# Side-chain changes in a minibinder against CcmA

An exposed β-strand poses a double chemical problem: its backbone offers hydrogen bonds to a partner strand, while its mixed greasy and polar side chains need suitable neighbors. Such a site is addressed here on CcmA from Cytophagales, an integral membrane protein involved in cell shape determination. All structures and binding effects described are computed, and none has been measured.

Target sequence: MFNKLEEKKSATEMVSSTNVISKETKIVGDIRAAGNIRIEGQLEGLVESKTKIVIGDSATIKGNLQSPEMEISGKVEGEVTCSGTLYLTKTAVILGNISTQKLVIENGATFNGDCRMDAKAGMNSKSGPHEEKSQKQLVSA

Starting binder, 67 residues: SSREYRQLFRHLLRMLRKNGKPKGVKQPEDNPDLIIIDFRLLSRRDLRRVMRAIQRDQRRQRRQQQQ

Predicted starting complex, target first:
């Protein structure tokens, strides 16, 4: 199959697929990873993970977060887009908008902003049939 | 200074008491400080109620808290 790694790599990948930004680190820019991202420091920009983002209680994020799963204990100013489960611990402070399908809230968590579950799915551009007809009949007076 | 934070959780609790616990919302007995909302399991009506509880006073408090 593959003469290398993959497999044994599977176990190693799980261990090494976690990206940790330490408390003393500040990043201005974007982070995109297939594996988990854990931020204990500061970040300004976009954080995208294909698996999970964890924001520690000392962390401050200014910008956007995107991931299927998130656990937030720190401060986030911006947009949080979670396609699955968003867990807000008791120390979480979110200033901005949240989009998620499942929300877990601990007593103490702060959220100021709008929460959306299905911003684009609820509305559709599928009104084409009607538009098409209207368009042709615009001068139907 | 932390009053807005309590309103989020308490607002949800109040909504649950008034309307009952919809099929998408859980508050574990062994962890009463936790509320779990699965928006996919909510009816459209319950979804609107939950969203209102989440954001209603939050918008005002957000402005006061952060500016």
């Amino acid at each position: 199959m593959f003469n290398k790694l993959e497999e044994k790599k599977s176990a190693t990948e799980m261990v090494s697929s976690t990206n940790v930004i330490s408390k003393e680190t500040k990043i201005v820019g974007d982070i995109r990873a297939a594996g988990n991202i854990r931020i204990e420091g500061q970040l300004e920009g976009l954080v995208e993970s294909k698996t999970k983002i964890v924001i520690g209680d000392s962390a401050t994020i200014k910008g956007n977060l995107q991931s299927p799963e998130m656990e937030i204990s720190g401060k986030v100013e911006g947009e949080v887009t979670c396609s699955g489960t968003l867990y807000l611990t008791k120390t979480a402070v979110i200033l901005g908008n949240i989009s998620t399908q499942k929300l877990v809230i601990e007593n103490g968590a702060t959220f100021n902003g709008d929460c959306r579950m299905d911003a684009k799915a609820g509305m559709n551009s599928k009104s084409g049939p009607h538009e098409e007809k209207s368009q042709k009949q615009l001068v139907s007076a | 200074s932390s009053r807005e934070y309590r309103q989020l959780f308490r607002h949800l609790l109040r909504m649950l008491r008034k309307n009952g616990k919809p099929k998408g919302v859980k508050q574990p007995e062994d962890n009463p400080d936790l509320i779990i909302i699965d928006f996919r399991l909510l009816s459209r009506r319950d979804l609107r109620r939950v969203m209102r509880a989440i954001q209603r006073d939050q918008r005002r408090q957000r402005r006061q808290q952060q500016q």

In the starting model, the binder's strand and flanking loops pair with the target backbone from Gln101 to Asn107. The binder's first helix lies against target Ile105, Asn107 and Thr110, and its second runs along Phe111 to Met117. Each round changes the current lead, meaning the best design so far, and is compared with it.

## Round 1: Phe9Ser and Asp33Asn

These changes bring a large predicted loss. Binder Phe9, in the first helix, rests against target Asn107, to which binder loop residue Asp33 hydrogen-bonds through backbone and side chain. The variant loses an aromatic ring and a negative charge and cannot be placed reliably, leaving the cause unresolved.

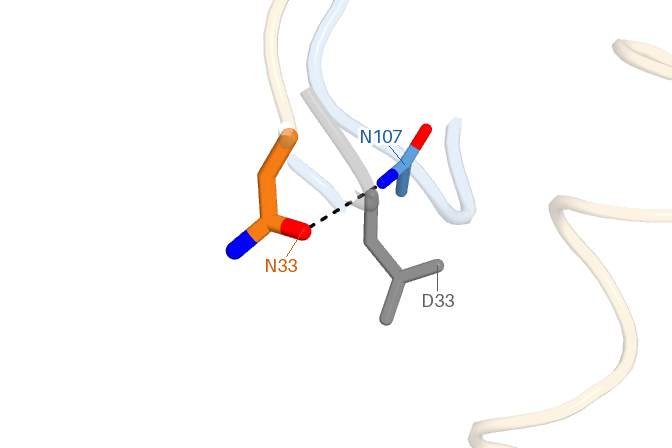
Asp33Asn beside target Asn107, with the old side chain gray, the new one orange and target residues blue. In every panel, a dashed line is a polar contact in that particular model; the text counts only contacts that most of the models share.

## Round 2: Leu34Val and Asp38Thr

This pair comes out far behind in the prediction. On the binder strand, Leu34 covers target Val104 and Glu106, but the shorter valine reaches only Glu106. Thr38 merely grazes target Lys102, which Asp38 lies against. The binder shifts, and its Tyr5 and Phe9 lose their holds on target Thr110 and Asn107.

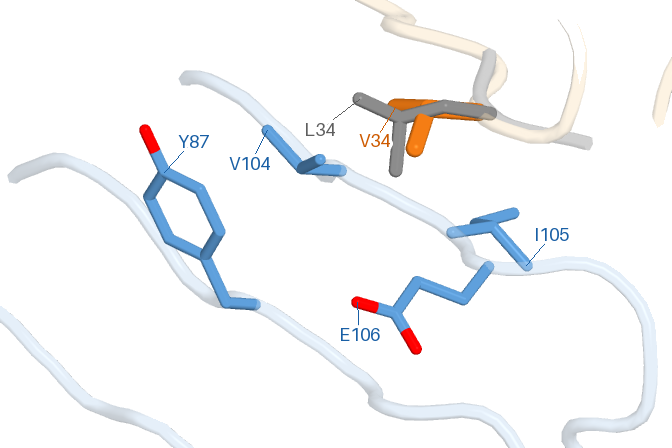
Leu34Val with target Tyr87, Val104, Ile105 and Glu106.

## Round 3: Asp38Ala

Alone, this change gives a predicted loss. Alanine scarcely reaches target Lys102, and the binder again moves, trading some contacts for others. An acidic side chain near lysine may help position the strand, which would also fit the threonine result.

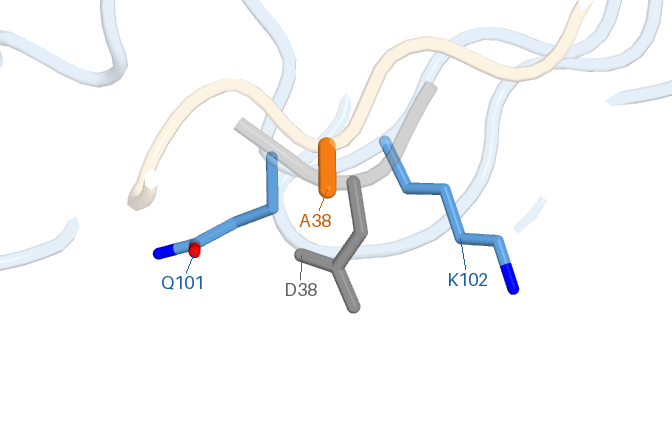
Asp38Ala with target Gln101 and Lys102.

## Round 4: Phe9Glu and Gln55Thr

The predicted loss is large. Binder Glu9 adds a hydrogen bond to target Asn107. In the second helix, however, the shorter Thr55 stays against target Asp114 without making glutamine's bond to the Cys115 backbone, and binder Met51 leaves target Met117. The new polar contact evidently does not offset the combined cost.

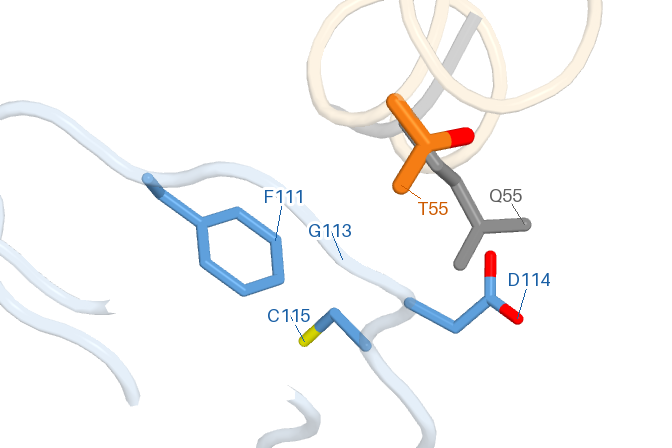
Gln55Thr with target Phe111, Gly113, Asp114 and Cys115.

## Round 5: Ile36Gln and Met51Trp

The variant falls behind in the prediction. On the binder strand, Gln36 preserves isoleucine's contact with target Val104. In the second helix, Met51 spans target Cys115, Arg116 and Met117, whereas tryptophan only brushes Cys115, and binder Gln55 loses its bond to the target backbone. A rigid ring may fit less well than flexible methionine, although the polar Gln36 could also contribute.

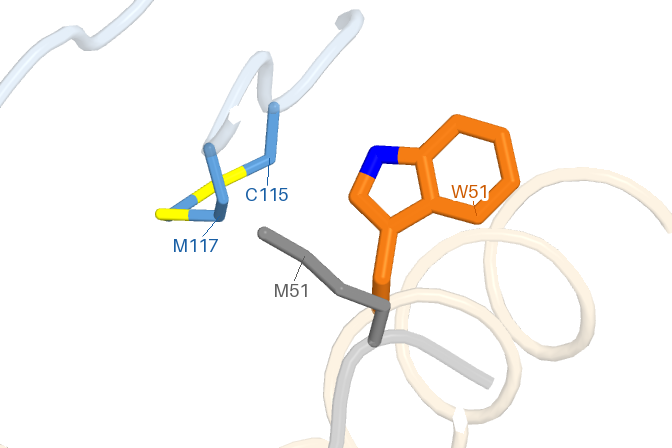
Met51Trp with target Cys115 and Met117, the old binder overlaid on the new pose.

## Round 6: Phe9Arg

This single change produces a large predicted loss. With arginine replacing the binder ring that meets target Asn107, no dependable binding arrangement emerges. Together with the serine and glutamate variants, this suggests that position 9 needs a hydrophobic side chain.

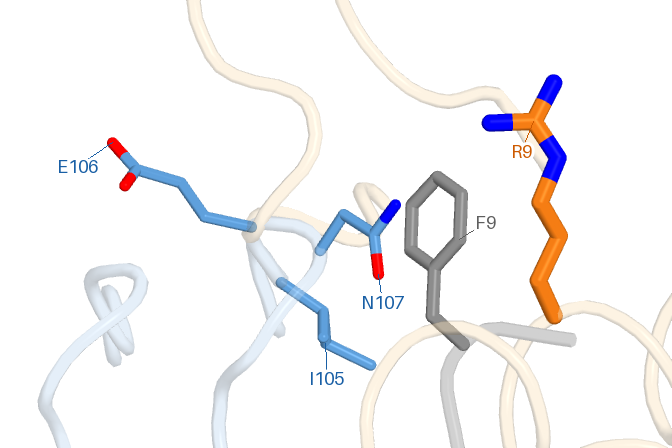
Phe9Arg near target Ile105, Glu106 and Asn107, the variant overlaid on the earlier pose.

## Round 7: Phe9Asn and Met51Phe

The prediction puts this pair far behind. The binder gives up its ring beside target Asn107 and its methionine over Cys115 to Met117, and its placement becomes uncertain. A polar residue at position 9 might suffice to explain this, so Phe51 cannot be judged separately.

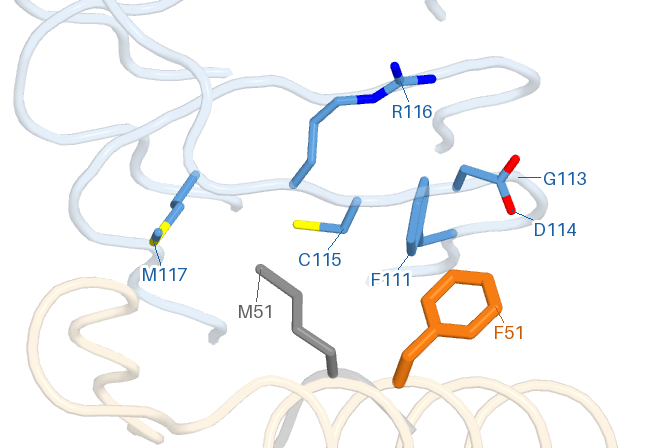
Met51Phe with target Phe111 and Gly113 through Met117.

## Round 8: Phe9Leu and Gln58Met

Together these yield a large predicted gain and become the current lead. In the binder's second helix, Gln58 only skims target Phe111 and Asn112, while methionine settles against Ile105, Ala109, Thr110 and Phe111. A flexible, nonpolar chain plausibly suits this largely hydrophobic patch.

Binder Leu9 stays hydrophobic but has no persistent target contact. The pose shifts, letting binder Ser1 hydrogen-bond to target Asn107 and binder Tyr5 to the Ile105 backbone, while binder Asp38 leaves Lys102. This round alone cannot divide the credit between the changes.

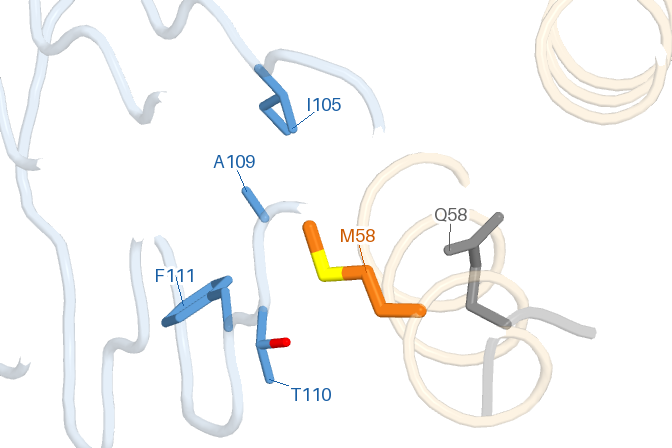
Gln58Met with target Ile105, Ala109, Thr110 and Phe111, the old binder overlaid on the new pose.

## Round 9: Ser1Thr

The result is a predicted loss. At the binder's N-terminus, serine and threonine make the same backbone hydrogen bond to target Asn107, so the contacts do not explain it.

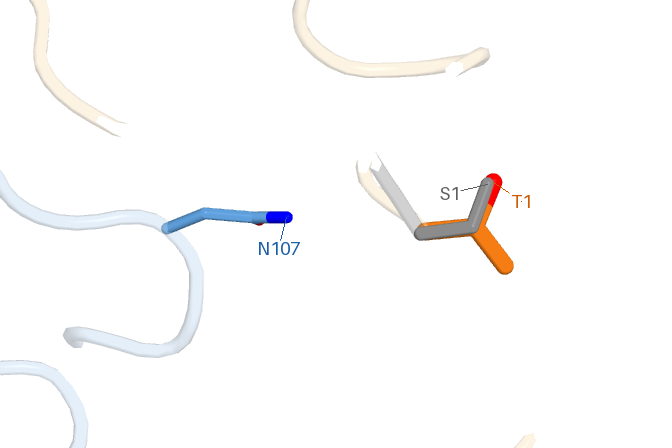
Ser1Thr beside target Asn107.

## Round 10: Ile37Val

The prediction is essentially level, and the current lead keeps Ile37. Valine maintains the binder strand's backbone pairing with target Leu103 but gives up side-chain contact with Leu103 and Ile105; binder Met58 also loses Ile105. Backbone pairing may matter more here than the extra carbon.

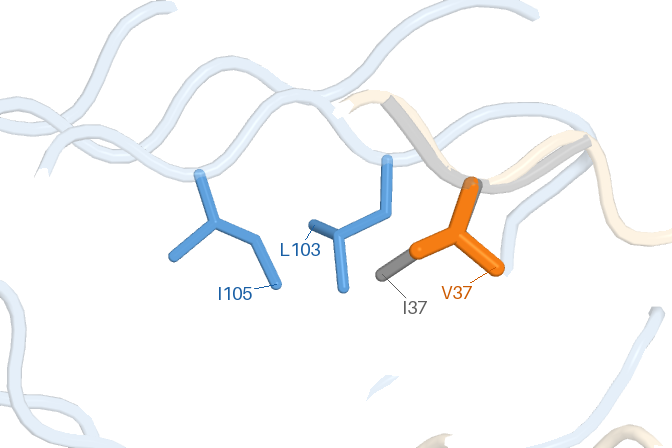
Ile37Val with target Leu103 and Ile105.

## Round 11: Leu13Gln and Pro22Glu

This variant comes out ahead in the prediction, and both changes carry forward. Neither binder position, 13 in the first helix or 22 in a loop, holds a lasting target contact before or after. The added polarity may act on the binder's own structure, but the interface offers no explanation.

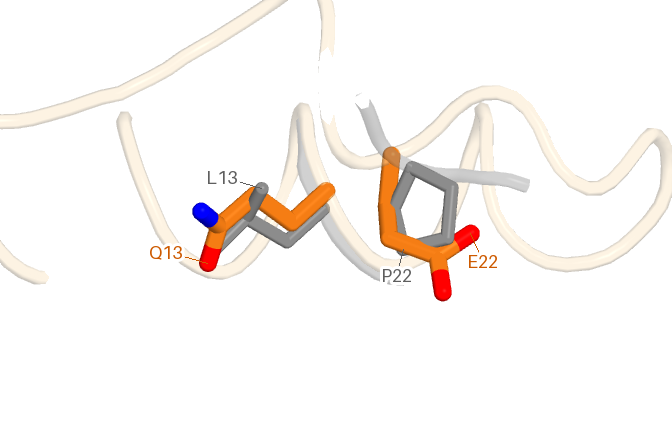
Leu13Gln and Pro22Glu, with no target residue close enough to draw.

## Round 12: Leu34Phe and Ile54Leu

A predicted loss follows. Binder Phe34 retains target Val104 and Glu106 and adds Tyr87. In the second helix, Leu54 hardly meets target Ile105, which isoleucine presses against. Binder Ile37 also loses Ile105, and binder Asp33 loses its side-chain bond to Asn107. Looser packing around Ile105 is a plausible cause, though neither change is isolated.

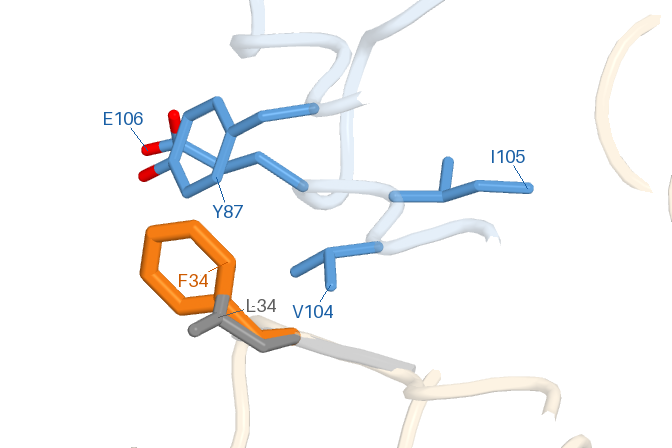
Leu34Phe with target Tyr87, Val104, Ile105 and Glu106.

## Round 13: Arg44Pro

Predicted binding is about unchanged, and the current lead stands. Neither residue engages the target consistently. Proline often disrupts helices, but may be tolerated this near the start of the binder's second helix.

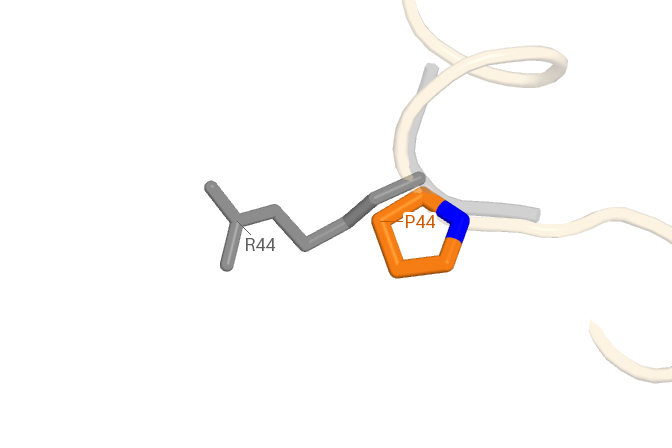
Arg44Pro, with no target residue close enough to draw.

## Round 14: Met15Ile

The prediction shows no clear difference, so Met15 stays. This exchange of hydrophobic side chains in the binder's first helix involves no regular target contact.

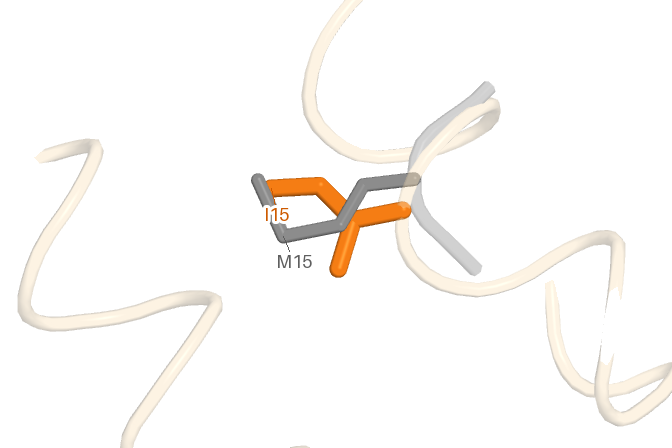
Met15Ile, with no target residue near enough to show.

## Round 15: Gln7Arg

This change is neutral in the prediction and is not kept. It adds positive charge to the binder's first helix, where neither side chain finds a stable partner on the target.

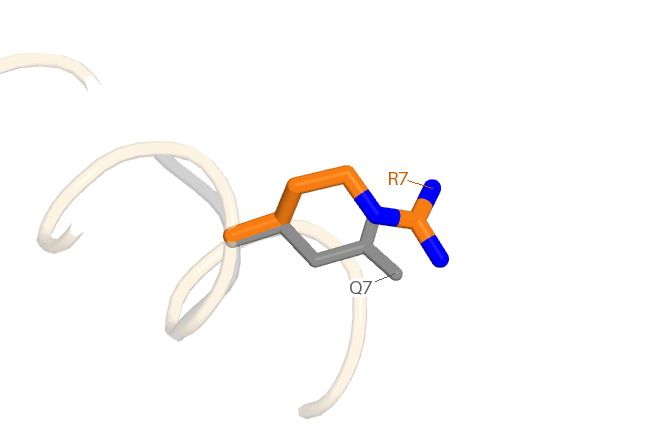
Gln7Arg, the old binder overlaid on the new pose, with no target residue close enough to draw.

## Round 16: Leu9Phe

The change gives a predicted gain and joins the current lead. Like leucine, the restored phenylalanine has no persistent target contact in this pose, so it may instead support the binder's own packing. Its advantage over leucine suggests that Met58 drives the gain in round 8.

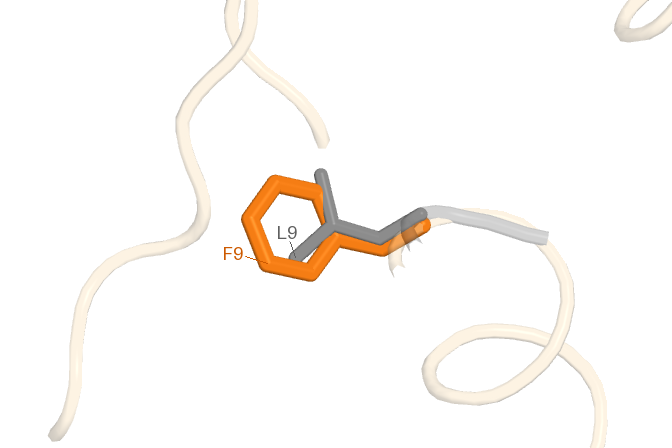
Leu9Phe, with no target residue near enough to show.

## Round 17: Asp33Tyr and Gln55Ser

These changes come out behind in the prediction. Binder Tyr33 keeps the backbone pairing with target Asn107 but lacks aspartate's side-chain bond. Binder Gln55 now hydrogen-bonds to the backbone of target Phe111 and Gly113, a reach that serine cannot match. Binder Met58 and Arg62 also lose target Ile105 and Thr110, respectively. Either change could account for the loss.

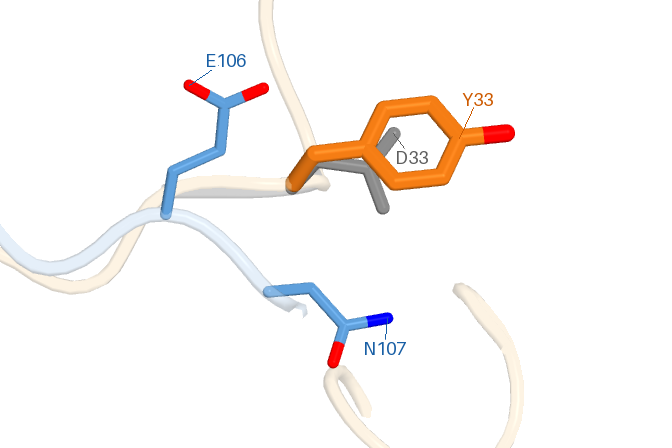
Asp33Tyr with target Glu106 and Asn107.

## Round 18: Phe39Pro

The outcome is a predicted loss. Just past the binder strand, Phe39 lies against target Thr100, Gln101, Leu103 and Cys115 to Met117, and pairs with the Gln101 backbone. Proline touches only Gln101 and Met117 and has no amide hydrogen to donate. The smaller footprint and lost backbone bond probably both matter.

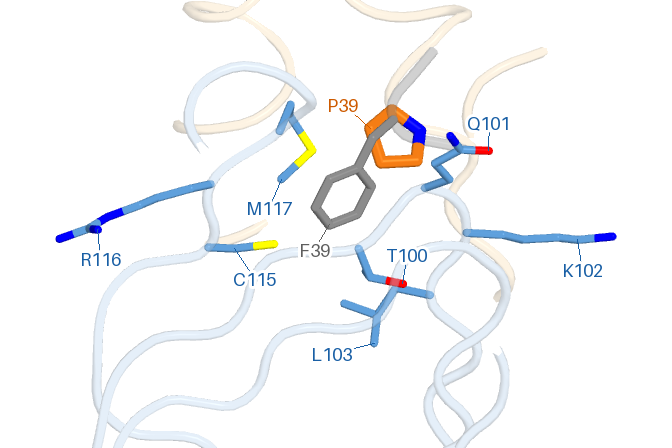
Phe39Pro with target Thr100 through Leu103 and Cys115 through Met117.

## The final design

The best design is the round 16 lead, which carries Leu13Gln, Pro22Glu and Gln58Met. It comes out far ahead of the start in the prediction, with a confidently modelled interface.

Final sequence: SSREYRQLFRHLQRMLRKNGKEKGVKQPEDNPDLIIIDFRLLSRRDLRRVMRAIQRDMRRQRRQQQQ

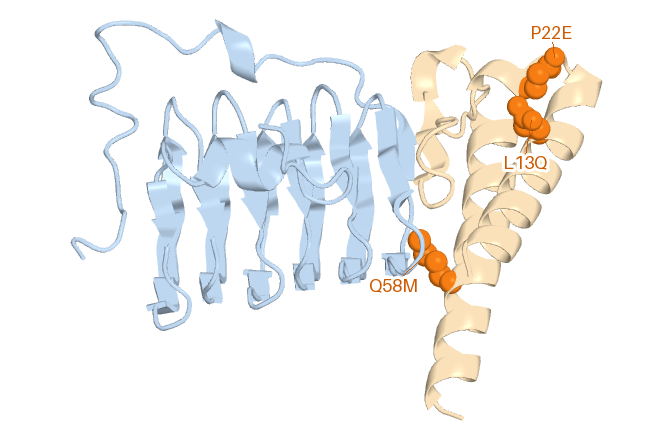
The final complex, with the target pale blue, the binder pale orange and side chains that differ from the start as orange spheres.

## What the predictions favor against CcmA

The predictions favor a binder whose residues 33, 35, 37 and 39 pair with the backbone of target Asn107, Ile105, Leu103 and Gln101. Hydrophobic side chains flank that pairing: binder Leu34 over target Val104, Phe39 between Leu103 and Met117, flexible Met51 against Leu103, Phe111 and Cys115, and Ile54 against Ile105. The most promising addition is Met58, on the patch around target Ile105 and Phe111.

Polar groups appear useful where they reach a specific partner, as binder Asp33 does with target Asn107, and binder Tyr5 and Gln55 do with the target backbone. The predictions also prefer Phe9, Ser1 and the Gln13 and Glu22 pair, for reasons the final contacts leave open.

Changes to avoid are polar or charged residues at binder position 9, proline at 39 and, at least in the starting pose, alanine at 38. Aromatic rings at 51, shorter side chains at 55 and replacements at 33, 34 or 54 also accompany predicted losses, though only in paired changes.